# Designing a nanobody against ribosomal protein bL9

How can one binder satisfy a surface that mixes lysines, acidic side chains and exposed hydrophobic groups? That is the problem posed by this site on large ribosomal subunit protein bL9 from Pseudomonadota, which spans strands, loops and a helical stretch.

Target: MEHIKVILLQRVSKLGYIGDIVNVKPGYARNYLLPKKIALRATKENLKYFEDQKEQIQQANEAAKAEAQKVADKMGQLTITLVRQASEKGQLYGSVTSRDISAAIKELGYKVNAGQVDLSAPIKTVGVYEISVNLHPEISVMVKLSVAKSEEEAKQQMTTETEDTEKSENA

Starting nanobody (VHH): QVQLQESGGGLVQPGGSLRLSCAASGSTYKILNWGWYRQPPGKQREWVATIAISGATQYADSVKGRFAISRDNAKNTVYLQMNDLKPEDTAVYYCNAINIREESWGQGTQVTVSS

In silico complex, binder last:
Amino acid sequence: MEHIKVILLQRVSKLGYIGDIVNVKPGYARNYLLPKKIALRATKENLKYFEDQKEQIQQANEAAKAEAQKVADKMGQLTITLVRQASEKGQLYGSVTSRDISAAIKELGYKVNAGQVDLSAPIKTVGVYEISVNLHPEISVMVKLSVAKSEEEAKQQMTTETEDTEKSENA
Amino acid sequence: QVQLQESGGGLVQPGGSLRLSCAASGSTYKILNWGWYRQPPGKQREWVATIAISGATQYADSVKGRFAISRDNAKNTVYLQMNDLKPEDTAVYYCNAINIREESWGQGTQVTVSS
């Protein structure tokens, strides 16, 4: 399997940083990195182009990161509530998806798409969740989500902290 | 022009370790990418590991967890620490470097893993 070399025009998680030359599978480059202008083929011409435009490319990335940071600062510890029908045991009759979460965030005035919401599986029970929202490859914000049967239950959930909040233990 | 000199090859028993070095000279341009490649007997040259200017590393699946690439910018040198060596790691190992002007290759150093 042959790899090709590309120059990254922005940070790519688990791959590298702006200006890095990295090896990638041809399909990944052809179908994703190159068409989306995330990278350039590492040709002599493109290396020179990158070096000539390096400061401008870096400034554009820093400006985008700075704008994302401003949004993150405004969102702060954003709290959203989704009221859903659930059983007595707290099992939702449906689920809460990334689309539902992004829609709730949009109603608060923030432009967030479902793909930016880091949710591995739909939520199927009432409770309080911490959801990571990606605003930029290097900027994320944590959003508190209350899924409850009523606004009153949501408020109660948000004011109650249990001893179980210490589930993550590092040695 | 960049000149690359590999060293550290040799004969080693299975399970052993070697550390390859490659020093660059003859240019003041920053090395943007260092790589190690190898050519097993009777086979085509294949990629082994790369280290980018940021320090980000990549490895071929066949060497992941056993090999470690590193660089020393002050010495303009790249290293390949090879652990848990196997007979299939037997090859001529080539250093590769890319600066803004050119891609350069070393002459190679033989690594033989045999009992």

Structures and outcomes here all come from computation, with no assay behind them. Residues are numbered sequentially along each chain, not by an antibody scheme. Mutations are always in the binder, and each variant is made from and compared with the template, the best design so far.

## 1. S54W

If we introduce S54W in CDR2, should we expect the binder to improve?

Prediction: No, expect a steep decline. Binder Ser54 rests against target Tyr17 and hydrogen-bonds to target Asp20 through both side chain and backbone. With tryptophan, no reliable complex emerges, perhaps because the ring is too bulky.

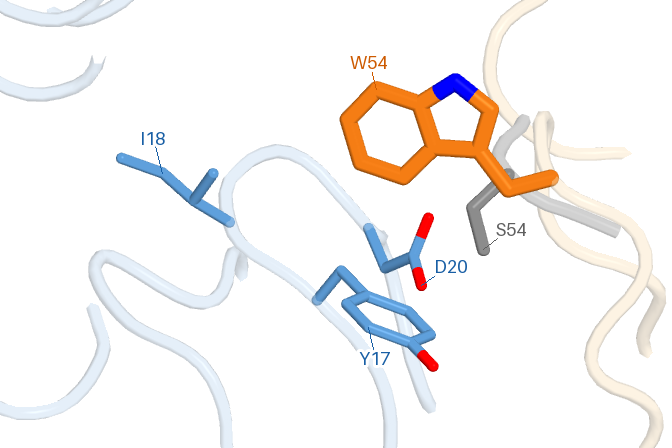
S54W beside target Tyr17, Ile18 and Asp20, with the old side chain gray, the new one orange and target residues blue. Each close-up shows one of several predicted models, with close polar atoms joined by dashes; a bond that most other predictions lack is treated as absent in the text.

## 2. S54I

Assume S54I is introduced. Is binding predicted to drop?

Prediction: Yes, sharply. The binder's placement becomes uncertain. Isoleucine is smaller than tryptophan, but it has no hydroxyl to offer target Asp20, so polarity may matter as well as size.

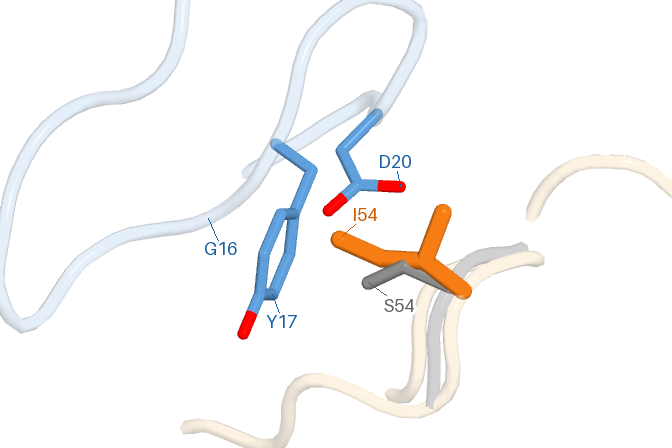
S54I, overlaid on the template's pose, near target Gly16, Tyr17 and Asp20.

## 3. S54T

Does S54T affect how the binder binds?

Prediction: It seems to: modelled binding weakens greatly. Threonine keeps a hydroxyl, yet yields no dependable pose. Even one added methyl may crowd the spot between target Tyr17 and Asp20.

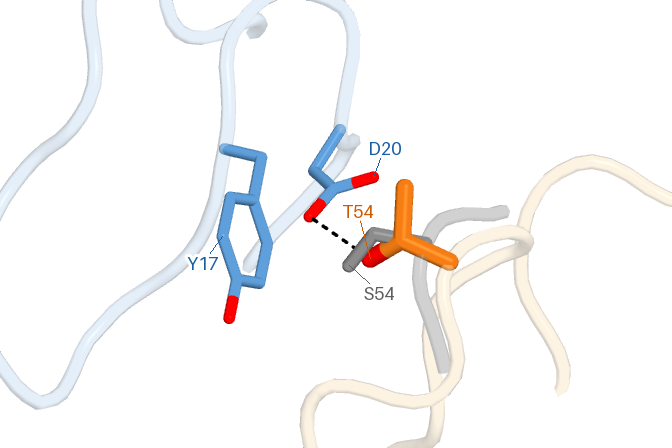
S54T beside target Tyr17 and Asp20.

## 4. N33Y

Should we expect N33Y, in CDR1, to improve the binder?

Prediction: Yes, improvement is expected. Binder Asn33 touches target Ile21 and hydrogen-bonds to its backbone. Tyrosine gives up that bond but lies against target Lys5, Ile21 and Asn23, and hydrogen-bonds to Asn23. This broader coverage of the strands probably outweighs binder Leu32 easing away from target Ile21. The variant becomes the template.

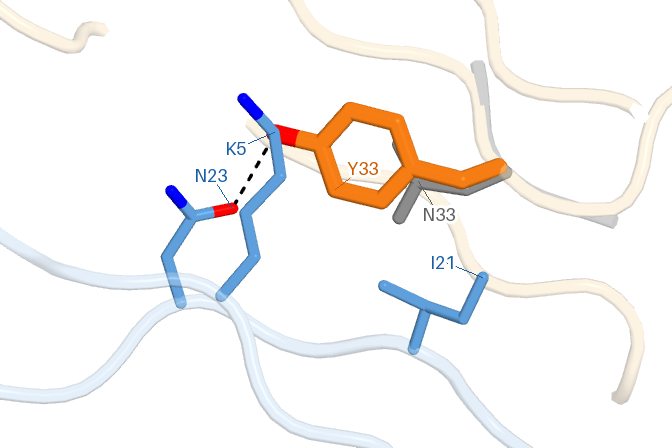
N33Y with target Lys5, Ile21 and Asn23.

## 5. I53V and S54N

Suppose CDR2 carries both I53V and S54N. Is binding predicted to drop?

Prediction: Yes, heavily. Binder Ile53 only grazes target Gly19 and Asp20, whereas Ser54 bonds to Asp20. The variant has no trustworthy pose. Losing serine is the likelier cause, given the earlier results, but the mutations are not separated.

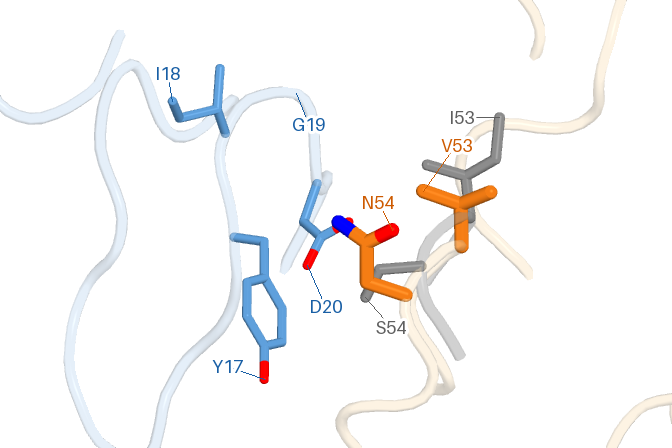
I53V and S54N near target Tyr17, Ile18, Gly19 and Asp20.

## 6. T50Y

Does T50Y, in CDR2, make a difference?

Prediction: It seems to: computed binding is far weaker. Binder Thr50 hydrogen-bonds to target Asn23, and with tyrosine the docking is uncertain. A hydroxyl at the end of a large ring probably cannot replace one held near the backbone.

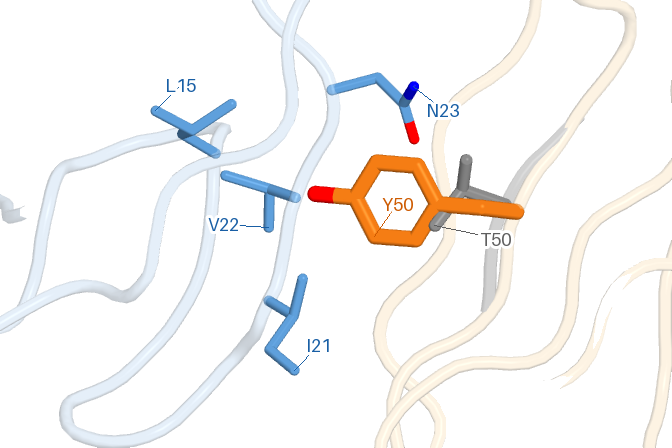
T50Y, overlaid on the template's pose, near target Leu15, Ile21, Val22 and Asn23.

## 7. E103K

With E103K in CDR3, should we expect a better binder?

Prediction: No, expect a large decline. Binder Glu103 forms a salt bridge with target Lys5. Reversing the charge leaves no convincing complex, plausibly because an attraction is lost and two positive groups would meet.

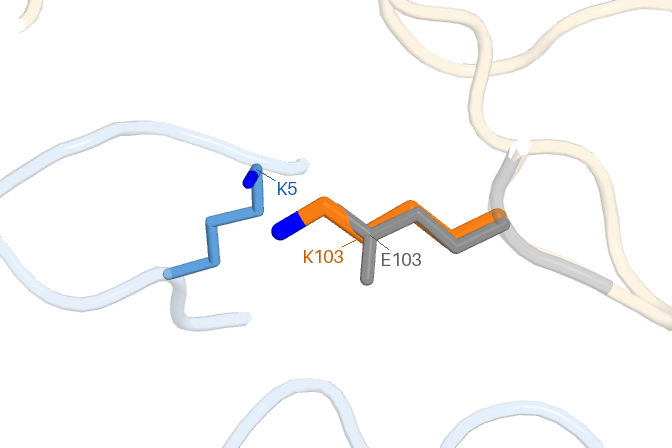
E103K, overlaid on the template's pose, near target Lys5.

## 8. I100L and E102D

Assume I100L and E102D enter CDR3 together. Is binding predicted to fall?

Prediction: Yes, a long way. Binder Ile100 leans on Leu47 and Glu51 of the target helix, while Glu102 has no consistent partner. Both mutations are conservative, yet the pose becomes unreliable. The contacts do not explain so large an effect.

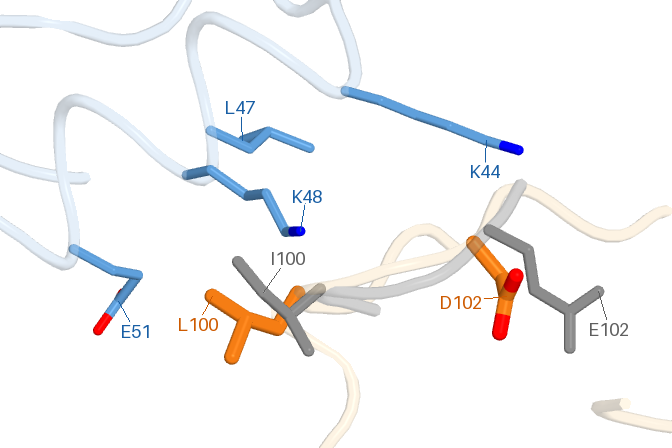
I100L and E102D, overlaid on the template's pose, near target Lys44, Leu47, Lys48 and Glu51.

## 9. A52L and N96R

Tell me whether A52L in CDR2, paired with N96R in CDR3, affects binding.

Prediction: It seems to: modelled binding falls steeply. Binder Ala52 sits against target Asp20, and binder Asn96 hydrogen-bonds to target Lys5. The variant finds no firm placement. Leucine may crowd the aspartate, arginine may repel the lysine, or both.

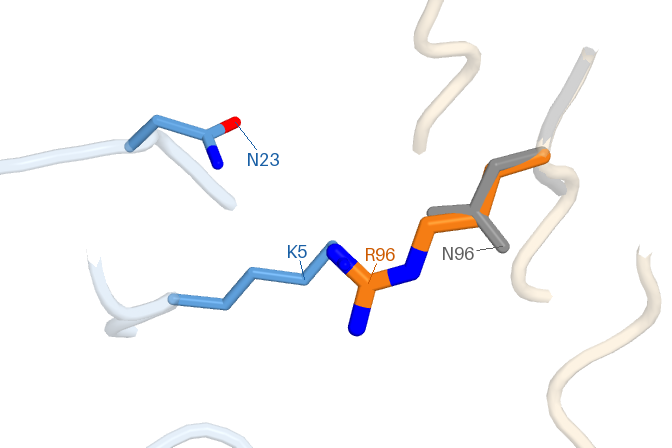
N96R, overlaid on the template's pose, near target Lys5 and Asn23.

## 10. I53L

If we introduce I53L in CDR2, should the binder improve?

Prediction: No, expect a decline. Isoleucine brushes target Gly19 and Asp20, and leucine brushes only Asp20, while binder Leu32 regains its packing on target Ile21. These small shifts offer no clear explanation.

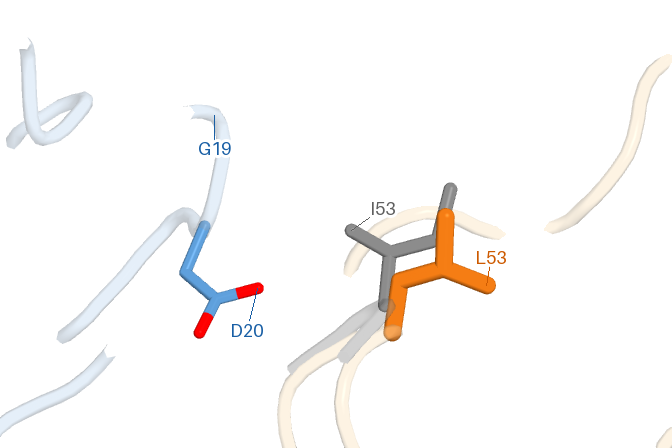
I53L near target Gly19 and Asp20.

## 11. L32K

Assume CDR1 carries L32K. Is binding predicted to drop?

Prediction: Yes, severely. Binder Leu32 makes only glancing contact with target Ile21, yet lysine leaves the complex ill defined. A charge may be unwelcome beside that hydrophobic side chain, though so light a contact cannot settle the cause.

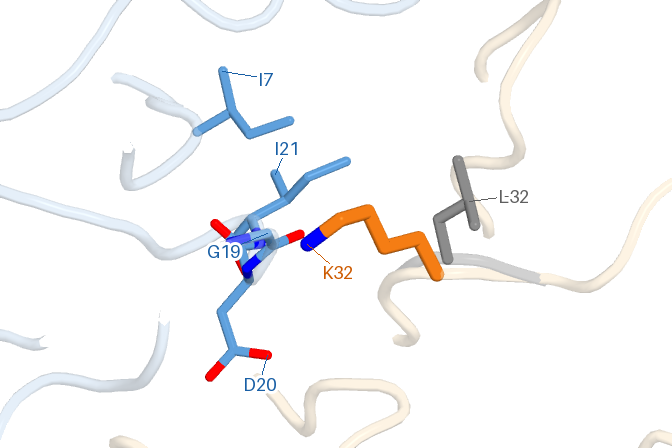
L32K, overlaid on the template's pose, near target Ile7, Gly19, Asp20 and Ile21.

## 12. A56V and R101D

Do A56V in CDR2 and R101D in CDR3 together affect binding?

Prediction: They seem to: computed binding improves. Binder Ala56 skims target Leu15, Gly16 and Asp20, whereas valine packs against target Tyr17. Binder Arg101 hardly reaches target Lys44, but aspartate forms salt bridges with both Lys44 and Lys48. Binder Ile100 also gains contact with target Lys48.

Added hydrophobic contact and matched charges could each help, and this comparison cannot divide the credit. Both mutations join N33Y in the template.

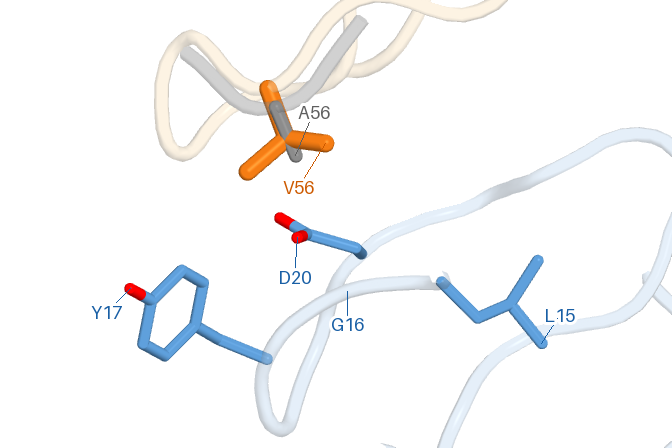
A56V near target Leu15, Gly16, Tyr17 and Asp20.

## 13. Q58S and N96R

Should we expect improvement from Q58S in CDR2 together with N96R?

Prediction: No, expect a major decline. Binder Gln58 lies against target Val22 and hydrogen-bonds to the backbone of target Asn23. No credible pose remains. Serine may be too short to reach, and arginine again replaces a hydrogen-bond partner of target Lys5. Either could be responsible.

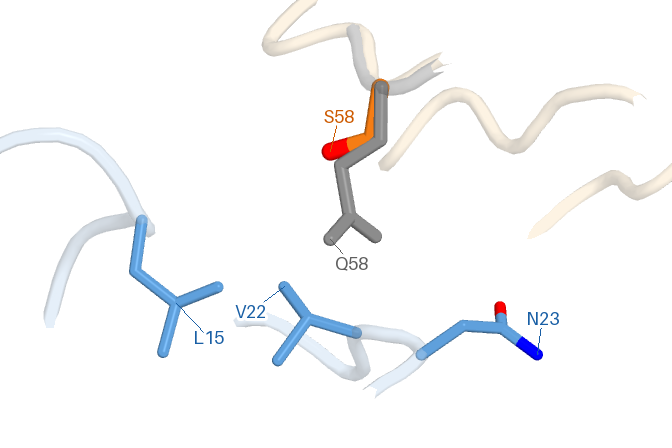
Q58S, overlaid on the template's pose, near target Leu15, Val22 and Asn23.

## 14. D101Y

Suppose D101Y is introduced in CDR3. Is binding predicted to drop?

Prediction: Yes, it is predicted to drop. The salt bridges to target Lys44 and Lys48 give way to a faint touch on Lys44, and binder Gln58 stops packing against target Val22. With Val56 unchanged, this suggests that the negative charge makes its own contribution.

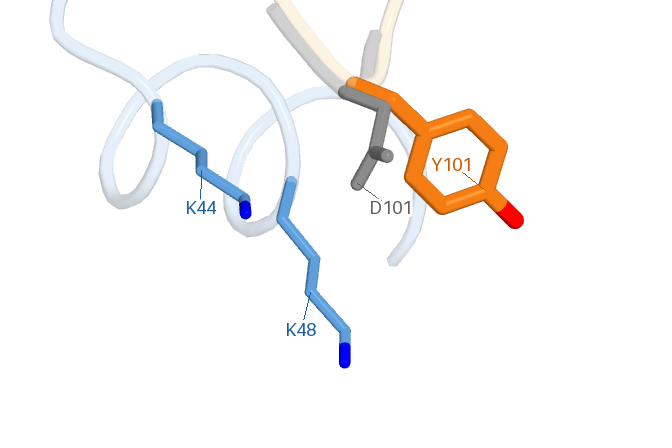
D101Y near target Lys44 and Lys48.

## 15. Q58F

Does Q58F, in CDR2, affect binding?

Prediction: It seems to: modelled binding is much weaker. The pose is no longer dependable. Phenylalanine might cover target Val22, but it cannot hydrogen-bond to the backbone of target Asn23. The position appears to need both reach and a polar tip.

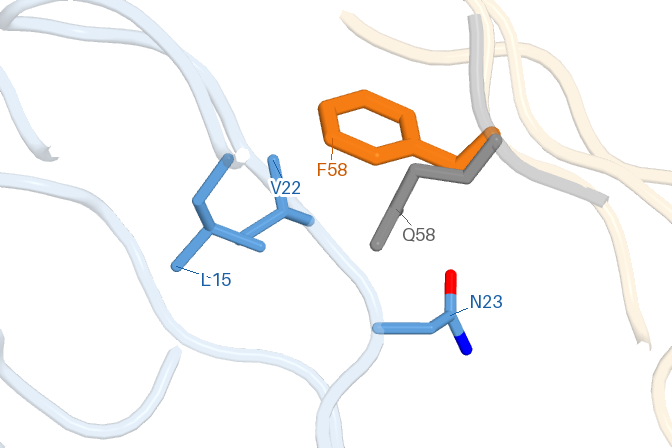
Q58F, overlaid on the template's pose, near target Leu15, Val22 and Asn23.

## 16. Y33E and D101R

If we combine Y33E in CDR1 with D101R in CDR3, should the binder improve?

Prediction: No, expect a steep decline. Binder Glu33 forms a salt bridge with target Lys5 and still touches target Ile21, on which binder Leu32 packs again. However, tyrosine's contacts with target Asn23 disappear, as does binder Tyr37's hydrogen bond to it. Binder Asn96 and Glu103 both lose target Lys5, so the new bridge may simply displace existing partners.

Meanwhile, binder Arg101 trades aspartate's salt bridges for a marginal contact with target Lys44. Both mutations may contribute.

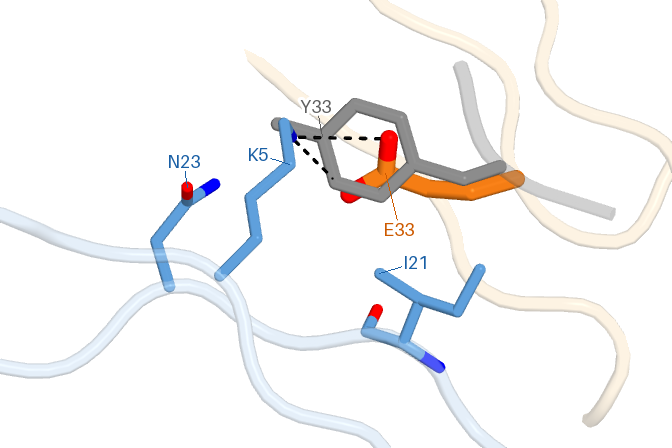
Y33E with target Lys5, Ile21 and Asn23.

## 17. E103A

Assume E103A is introduced in CDR3. Is binding predicted to drop?

Prediction: Yes, sharply. Alanine cannot form glutamate's salt bridge with target Lys5, and the placement becomes uncertain. Since a neutral residue fares badly too, the earlier result with lysine probably reflects more than repulsion.

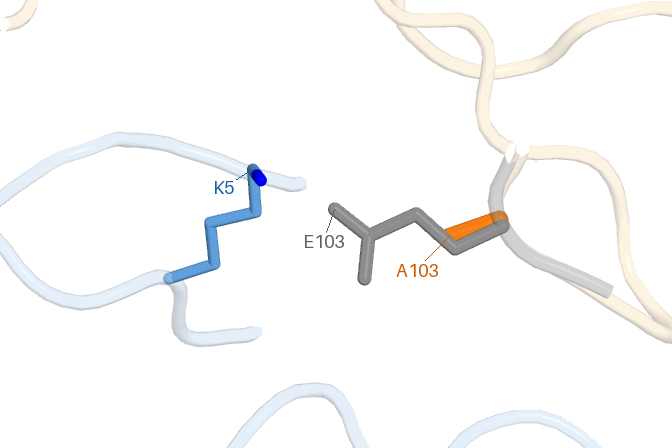
E103A, overlaid on the template's pose, near target Lys5.

## What the predictions favor

The best design is variant 12, carrying N33Y, A56V and R101D. It is predicted to bind far better than the start, with moderate confidence in its modelled interface.

Final nanobody: QVQLQESGGGLVQPGGSLRLSCAASGSTYKILYWGWYRQPPGKQREWVATIAISGVTQYADSVKGRFAISRDNAKNTVYLQMNDLKPEDTAVYYCNAINIDEESWGQGTQVTVSS

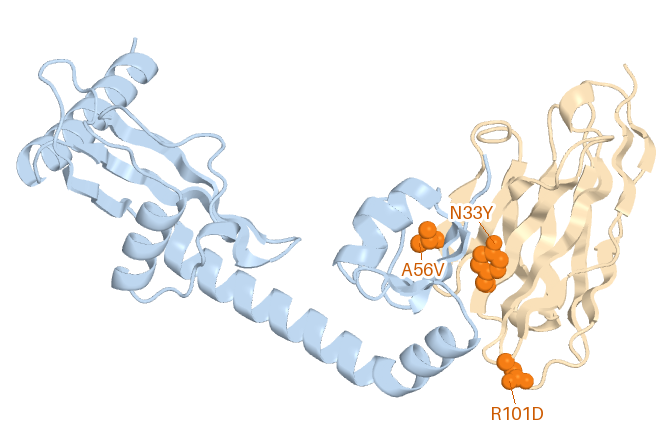
The final complex, with the target pale blue, the binder pale orange and side chains that differ from the start as orange spheres.

On the target's strands, the predictions favor binder Tyr33 spanning Lys5, Ile21 and Asn23, with binder Ile98 adding hydrophobic contact. Target Lys5 takes a salt bridge from binder Glu103 and hydrogen bonds from binder Asn96 and framework Tyr37. Target Asn23 is met by polar groups on binder Tyr37, Trp47, Thr50 and Gln58.

Around target Tyr17 and Asp20, they favor compact binder side chains: Ala52, Val56 and especially Ser54 with its hydroxyl. Along the helix, they favor binder Ile100 for packing and an acid at 101 facing target Lys44 and Lys48.

They argue against enlarging binder positions 50 or 54, placing aromatic rings at 58 or 101, removing the acid at 103, or bringing positive charge near the target's lysines. Even the lightly engaged binder Leu32 and Ile53 fare better than the replacements tried.